# Designing a minibinder for a Tsi6 domain-containing protein

The target is a Tsi6 domain-containing protein from Nitrososphaerota.

Target sequence: MDERIQKIMEEKIHESSSRSNEITSLVRSLGQVKNPNVFGQGIIIGRLYNSFYYQSRRILKRNPTEQEFSEFIQLLKEHENEFLEISFS

Starting binder: NSDEEEEAREELPGILDFMREQLDHLAAGAEKVDSSDPEEAEAFIAAVLGVLSSIAEILEDFVDRVEALQ

Co-folded model of the target and the binder:
């Protein structure tokens, strides 16, 4: 993975806890979510995925490769405790 | 700084292209989601919210950079 993209994604993973209040409000407004923690985690993962794609387009001028995407997934797993432990309920 | 201002102007078409592509992907996903399957519907809605939230952040960052150059 490009070192510039990896640094950006690590920063965004760390920032995910500071945005948890906004996501919590959104989850609560929907009112019918069966598992709020899983749903909020899905929102965070969706945010990080979209940002990864955007950084690849911005910096590399192309979409990420399958290998780069696998490396991104591995990065998420290495830092999962920083966002999977957030409560959205 | 004219170098930073020119870089910002060159980035905007790329942001707009990216936004259009992501919205098209979400629309295509919406056509394929089985709305009678609650787990699939919730997963898709979470993905939509995540993507839209990220797009809003990208736009906010861009606007902040442009305003800082003025």
């Amino acid at each position: 993975m490009d070192e510039r993209i990896q640094k950006i994604m690590e920063e965004k993973i760390h920032e995910s806890s500071s945005r948890s209040n906004e996501i919590t409000s959104l989850v609560r407004s929907l009112g019918q979510v069966k598992n709020p923690n899983v749903f909020g985690q899905g929102i965070i993962i969706g945010r990080l995925y979209n940002s990864f794609y955007y950084q690849s387009r911005r910096i590399l001028k192309r979409n990420p490769t399958e290998q780069e995407f696998s490396e991104f997934i591995q990065l998420l797993k290495e830092h999962e405790n920083e966002f999977l432990e957030i409560s959205f309920s | 700084n004219s170098d930073e201002e020119e870089e910002a102007r060159e980035e905007l078409p790329g942001i707009l292209d990216f936004m259009r592509e992501q919205l098209d992907h979400l629309a295509a996903g919406a056509e394929k989601v089985d709305s009678s399957d609650p787990e699939e519907a919730e997963a898709f809605i979470a993905a939509v919210l995540g993507v839209l939230s990220s797009i809003a952040e990208i736009l906010e960052d861009f606007v902040d950079r442009v305003e800082a150059l003025q």

All structures and binding outcomes here are computational estimates, and none has been measured.

## Around target Y49, N50 and R57

The first step, A47->F on the binder's second helix, is predicted to strengthen binding greatly. Alanine makes no steady contact, whereas phenylalanine lies against target G46 and Y49. Glycine has no side chain, so it probably leaves room for a ring beside the tyrosine. This design becomes the template, the best so far, on which further changes are made.

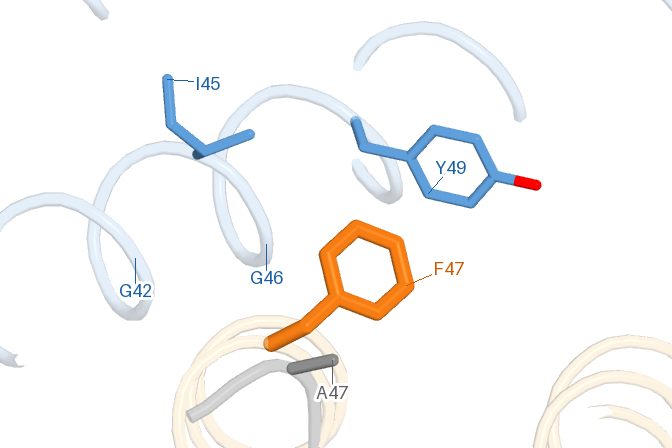
A47->F near target G42, I45, G46 and Y49, with the old side chain gray, the new one orange and target residues blue. Throughout, dashed lines are the polar contacts of just the one model drawn; the discussion ignores those that don't recur across predictions.

F18->K, on the first helix, is strongly disfavored by the calculation. The phenylalanine rests against target N50, Y53, Y54 and R57; with lysine, the binder cannot be placed reliably. Losing the ring and bringing positive charge toward R57 are plausible causes. The template keeps F18.

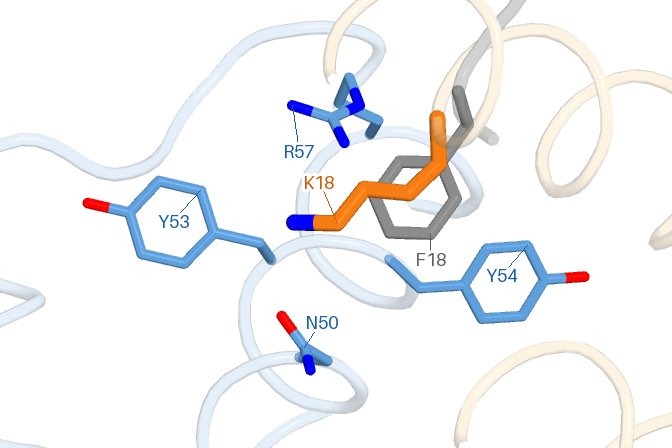
F18->K beside target N50, Y53, Y54 and R57.

Together, P13->A and H25->F are predicted to stabilize the complex, and both enter the template. Neither original residue has a steady target contact, nor does A13, but F25 reaches target Y49. Aromatic contact may help, as may removing a proline from a helix; this step cannot separate them.

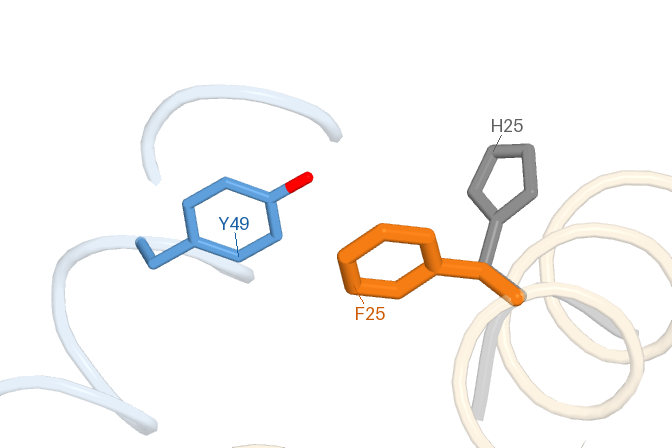
H25->F beside target Y49.

The step combining E11->A, F25->R and S54->Y is predicted to weaken binding sharply and is discarded. Binder position 11 loses a marginal contact, and R25 trades target Y49 for Y53. The new tyrosine hydrogen-bonds to target S51 and Q55 instead of N50, while binder I15 leaves target Y54. Its bulk may displace the first helix.

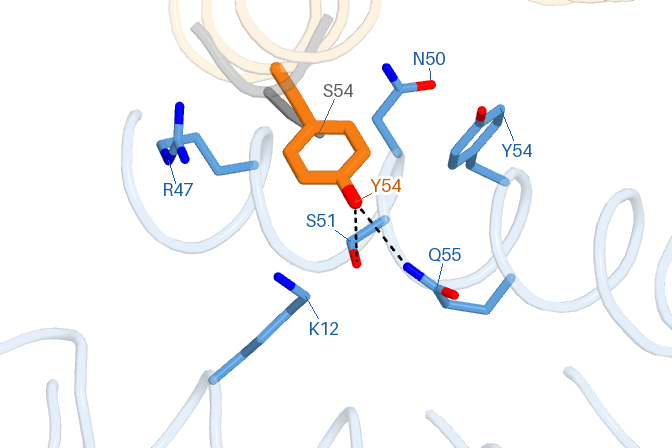
S54->Y among target K12, R47, N50, S51, Y54 and Q55.

The calculation strongly disfavors E21->M, V51->Q and E57->D, so the template stands. M21 touches target R57 without the former salt bridge, although binder D17 supplies one. D57 pairs with target R19 as well as R47. Q51 adds target Y49 to valine's contacts with G46 and N50. Burying its polar amide could be costly, but the contacts reveal no clear cause.

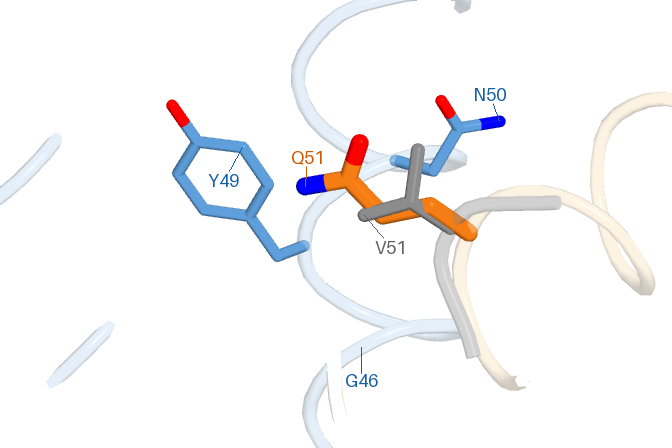
V51->Q near target G46, Y49 and N50.

A large destabilization is predicted for I15->V, F18->I and Q22->M, and none is kept. V15 only grazes target Y54, and I18 loses the ring's contacts with target N50 and Y53. M22 touches both, plus Y49, but gives up glutamine's hydrogen bond to N50. Nonpolar surface alone may be a poor substitute for a ring and an amide.

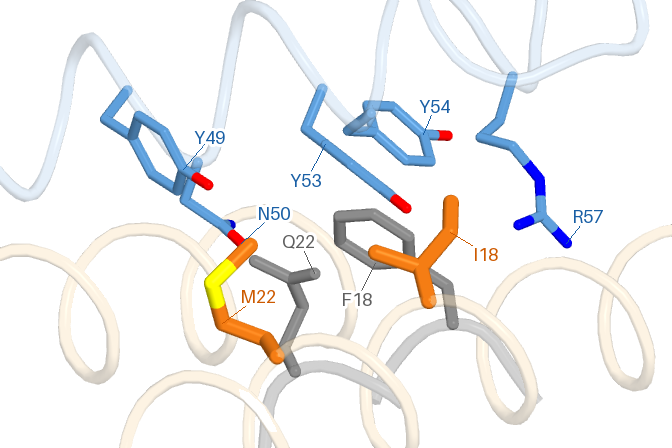
F18->I and Q22->M facing target Y49, N50, Y53, Y54 and R57.

F18->H, S53->L and S54->D are jointly favored by the calculation and form the new template. H18 retains ring contacts with target Y53, Y54 and R57 while hydrogen-bonding to N50 and R57. Binder Q22 also bonds to R57, as E21 loses its salt bridge there.

On the second helix, L53 lies along target R47 without serine's hydrogen bond. D54 keeps the bond to target N50 and adds one to the S51 backbone. The richer polar network may explain the gain, though no single change can claim it.

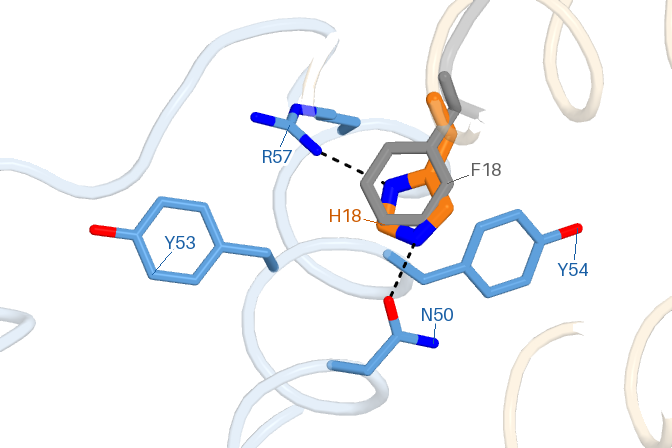
F18->H among target N50, Y53, Y54 and R57.

With I15->V and D54->N, predicted binding is much weaker, and the template is retained. V15 still meets target Y54, and N54 reproduces aspartate's contacts. However, binder H18 and Q22 lose their hydrogen bonds to target R57, which pairs with D17 and E21 instead, and Q22 releases target N50. Either the smaller side chain or the missing charge near target R47 could matter.

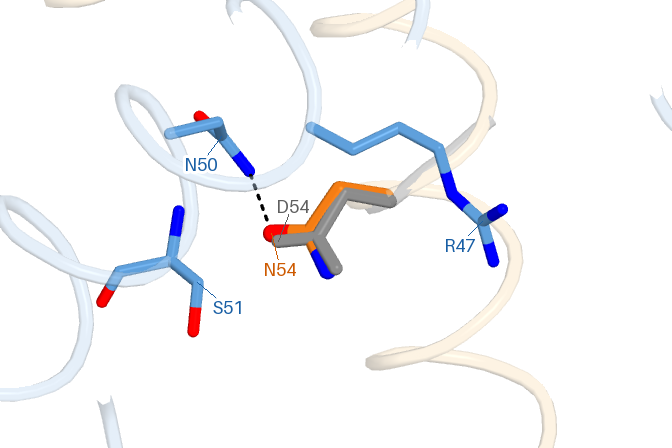
D54->N beside target R47, N50 and S51.

Q22->V, F25->Y and F47->L are predicted to destabilize the complex greatly and are dropped. Y25 preserves contact with target Y49, but V22 cannot make glutamine's hydrogen bonds to target N50 and R57. L47 merely skims target G42 and G46, where phenylalanine covers I45, G46 and Y49. Both losses probably contribute.

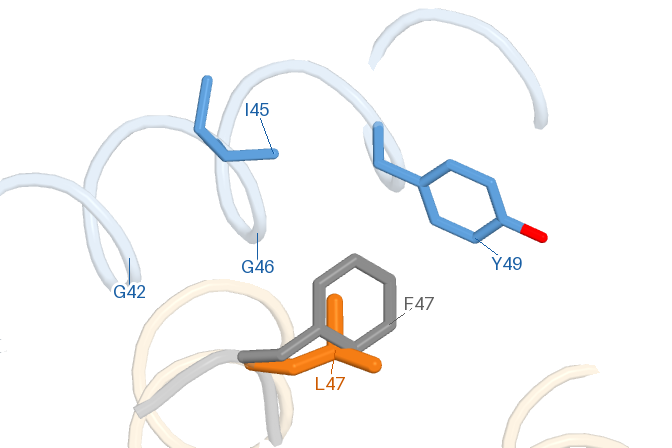
F47->L near target G42, I45, G46 and Y49.

## The K34 loop and the arginines

P38->E with I55->L leaves predicted binding essentially unchanged and is not adopted. E38 forms a salt bridge with target K34, where proline has no steady contact, and L55 meets target N50 more fully than isoleucine. An exposed ion pair may gain little because water already solvates both charges.

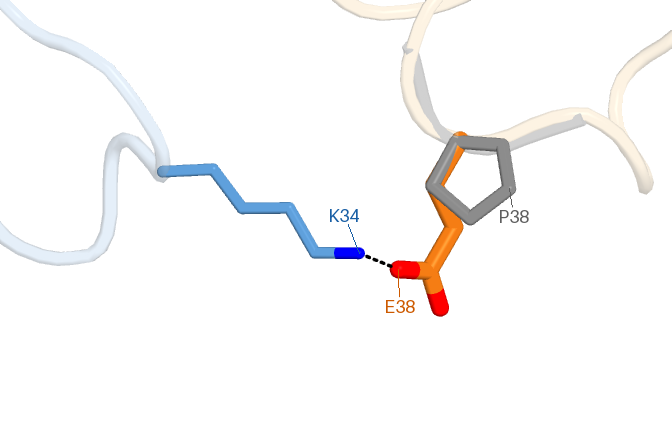
P38->E beside target K34.

The calculation is indifferent to E21->Q plus E57->D, so the template stays. Q21 keeps glutamate's contact with target R57 and adds hydrogen bonds to R57 and N63. D57 preserves the salt bridges to target R19 and R47, suggesting that either acid can reach them.

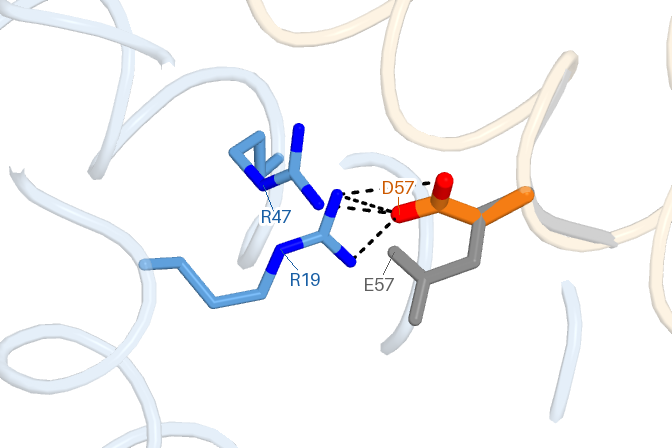
E57->D facing target R19 and R47.

E42->L is predicted to weaken binding and is rejected. Glutamate rests against target V33 and F39 and hydrogen-bonds to the K34 backbone. Leucine cannot make that bond and only brushes V33 and F39, while binder I45 and L49 also leave F39. The glutamate seems to anchor this end of the helix.

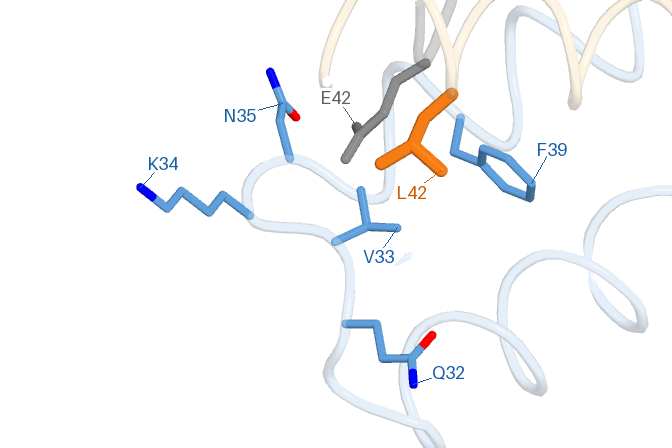
E42->L near target Q32, V33, K34, N35 and F39.

On its own, E21->Q has no appreciable effect on predicted stability and is not carried forward. Its added hydrogen bonds to target R57 and N63 apparently offer no net advantage over glutamate. By comparison, E57->D also looks neutral in the earlier pair.

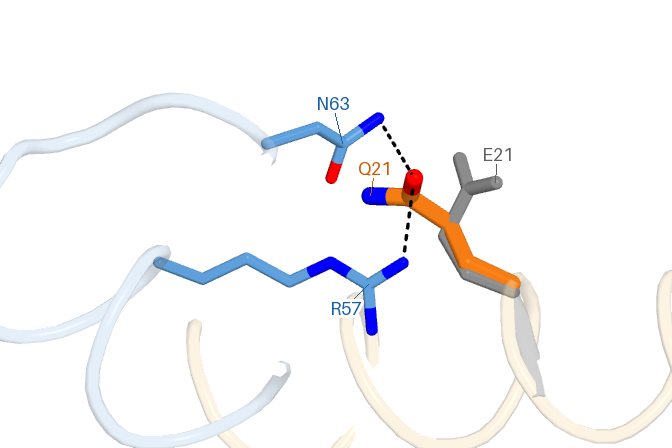
E21->Q beside target R57 and N63.

## Along the target helix from F39 to S51

The pair Q22->L and A46->I is disfavored by the calculation and set aside. L22 forfeits the hydrogen bonds to target N50 and R57. I46 adds target I43 to alanine's contacts with F39 and G42, but binder E42 and I45 lose F39, and E42 releases the K34 backbone. The larger side chain may wedge the helices apart.

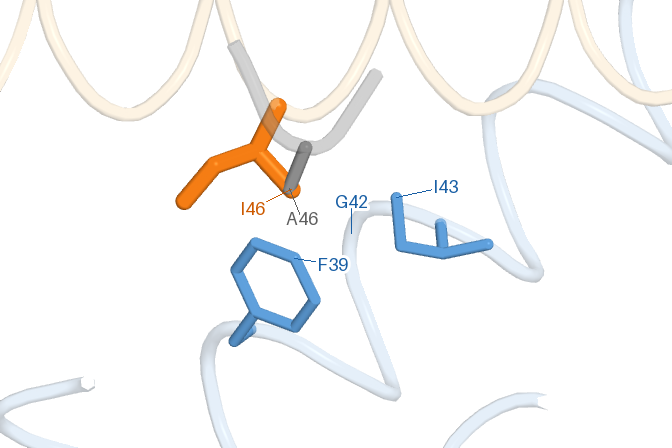
A46->I against target F39, G42 and I43.

Weaker binding is predicted for Q22->D with L53->F, leaving the template in place. F53 extends beyond leucine's contact with target R47 to L26 and I43. D22, shorter than glutamine, scarcely reaches target N50 and R57. The lost hydrogen bonds may outweigh the extra hydrophobic contact, although F53 is not tested alone.

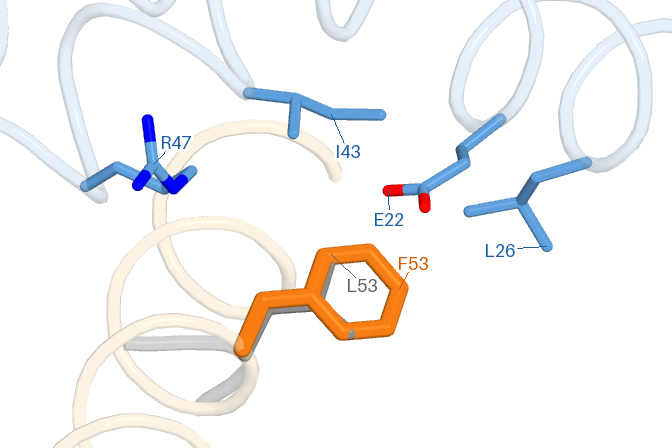
L53->F among target E22, L26, I43 and R47.

I15->V, L53->D and D54->N are strongly disfavored by the calculation, and the template holds. D53 replaces leucine's nonpolar contact with a salt bridge to target R47. V15 and N54 keep their predecessors' contacts, yet binder H18 and Q22 again lose their bonds to target R57. The new ion pair does not appear to rescue these two changes.

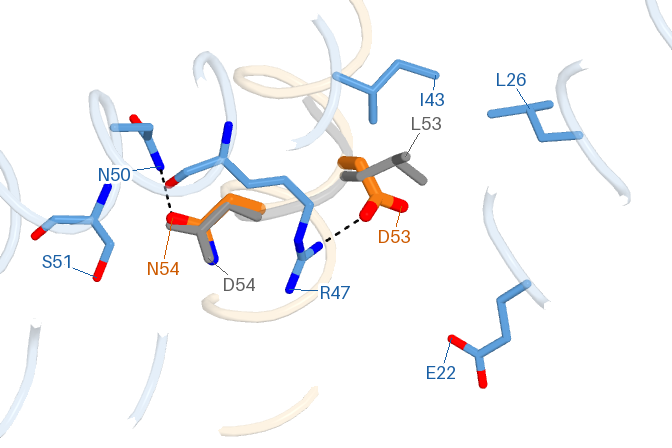
D54->N and L53->D near target E22, L26, I43, R47, N50 and S51.

G50->I is predicted to destabilize the complex severely, so glycine stays. It makes only glancing contact with target I43, G46 and R47, but isoleucine leaves the model without a reliable binding arrangement. The helices probably approach too closely here for a branched side chain.

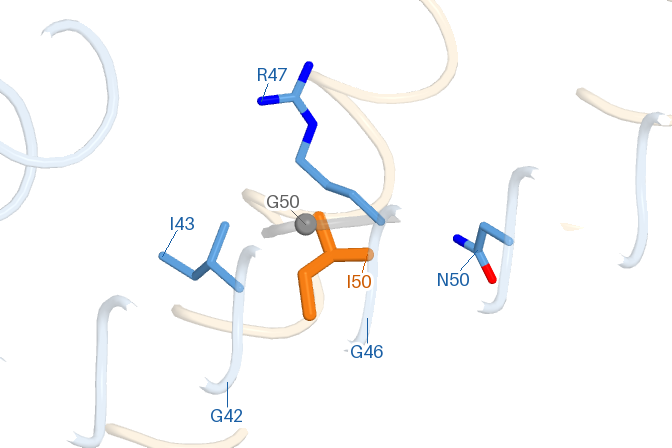
G50->I facing target G42, I43, G46, R47 and N50.

Predicted binding falls steeply with E11->A, E42->D and I45->P, which are not retained. A11 loses a faint contact with target Y54. D42 swaps contacts with target V33, F39 and the K34 backbone for a K34 salt bridge. P45 still touches target F39, but proline may distort the helix. Farther away, binder H18 and Q22 lose their bonds to target R57.

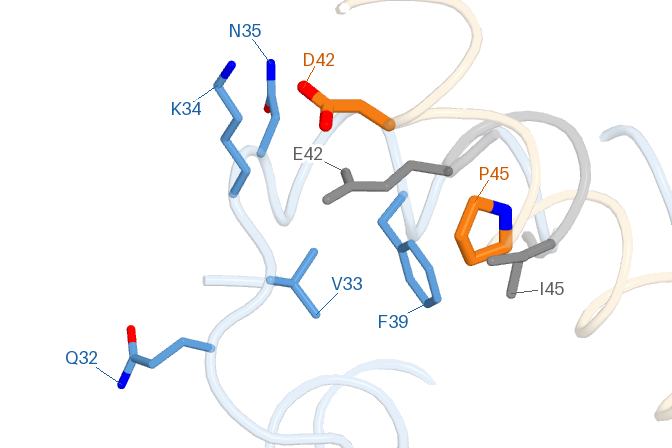
E42->D and I45->P near target Q32, V33, K34, N35 and F39.

The calculation strongly disfavors F25->L, V51->A and D54->E, and these too are discarded. L25 hardly reaches target Y49, and A51 loses target G46. E54 gains salt bridges to target K12 and R47 but gives up aspartate's bond to N50, while binder H18 and Q22 stop bonding to target R57. Added ion pairs apparently cannot offset a looser fit.

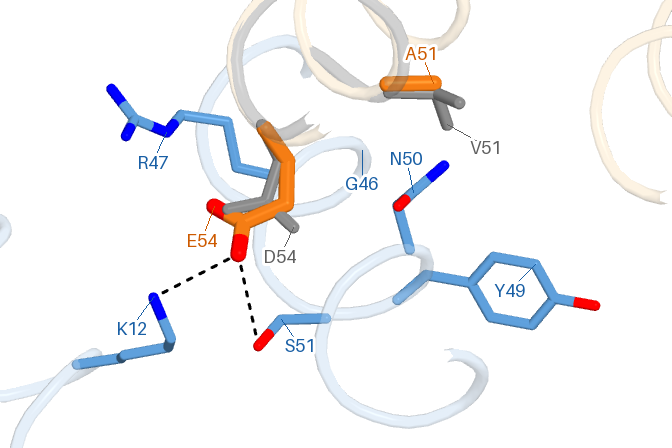
D54->E and V51->A near target K12, G46, R47, Y49, N50 and S51.

## The whole interface

The best design carries P13->A, F18->H, H25->F, A47->F, S53->L and S54->D. It is modelled with confidence and predicted to bind much more strongly than the starting binder.

Final binder: NSDEEEEAREELAGILDHMREQLDFLAAGAEKVDSSDPEEAEAFIAFVLGVLLDIAEILEDFVDRVEALQ

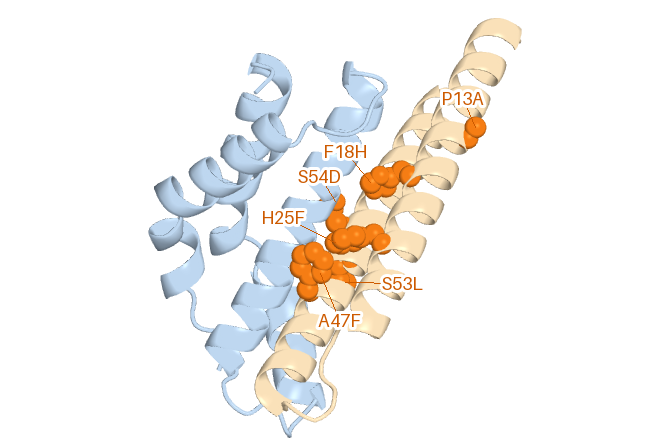
The final complex, with the target pale blue, the binder pale orange and side chains that differ from the start as orange spheres.

The predictions favor a close fit along the target helix from F39 to R57. Single changes give the clearest evidence: phenylalanine at binder 47 over target G46 and Y49, glycine at 50, glutamate at 42 beside the K34 loop, and a ring rather than lysine at 18.

Combined changes suggest the rest. Binder H18, Q22 and D54 supply hydrogen bonds around target N50, S51 and R57. Binder F25 meets target Y49, and I15 meets target Y54. Compact A46 and V51 sit against the target's glycines, L53 lies along target R47, and either acid at binder 57 pairs with target R19 and R47.

The calculations argue against bulk at binder 50 and probably 46 and 54, against proline within the second helix, and against trading fitted rings or hydrogen bonds for extra salt bridges.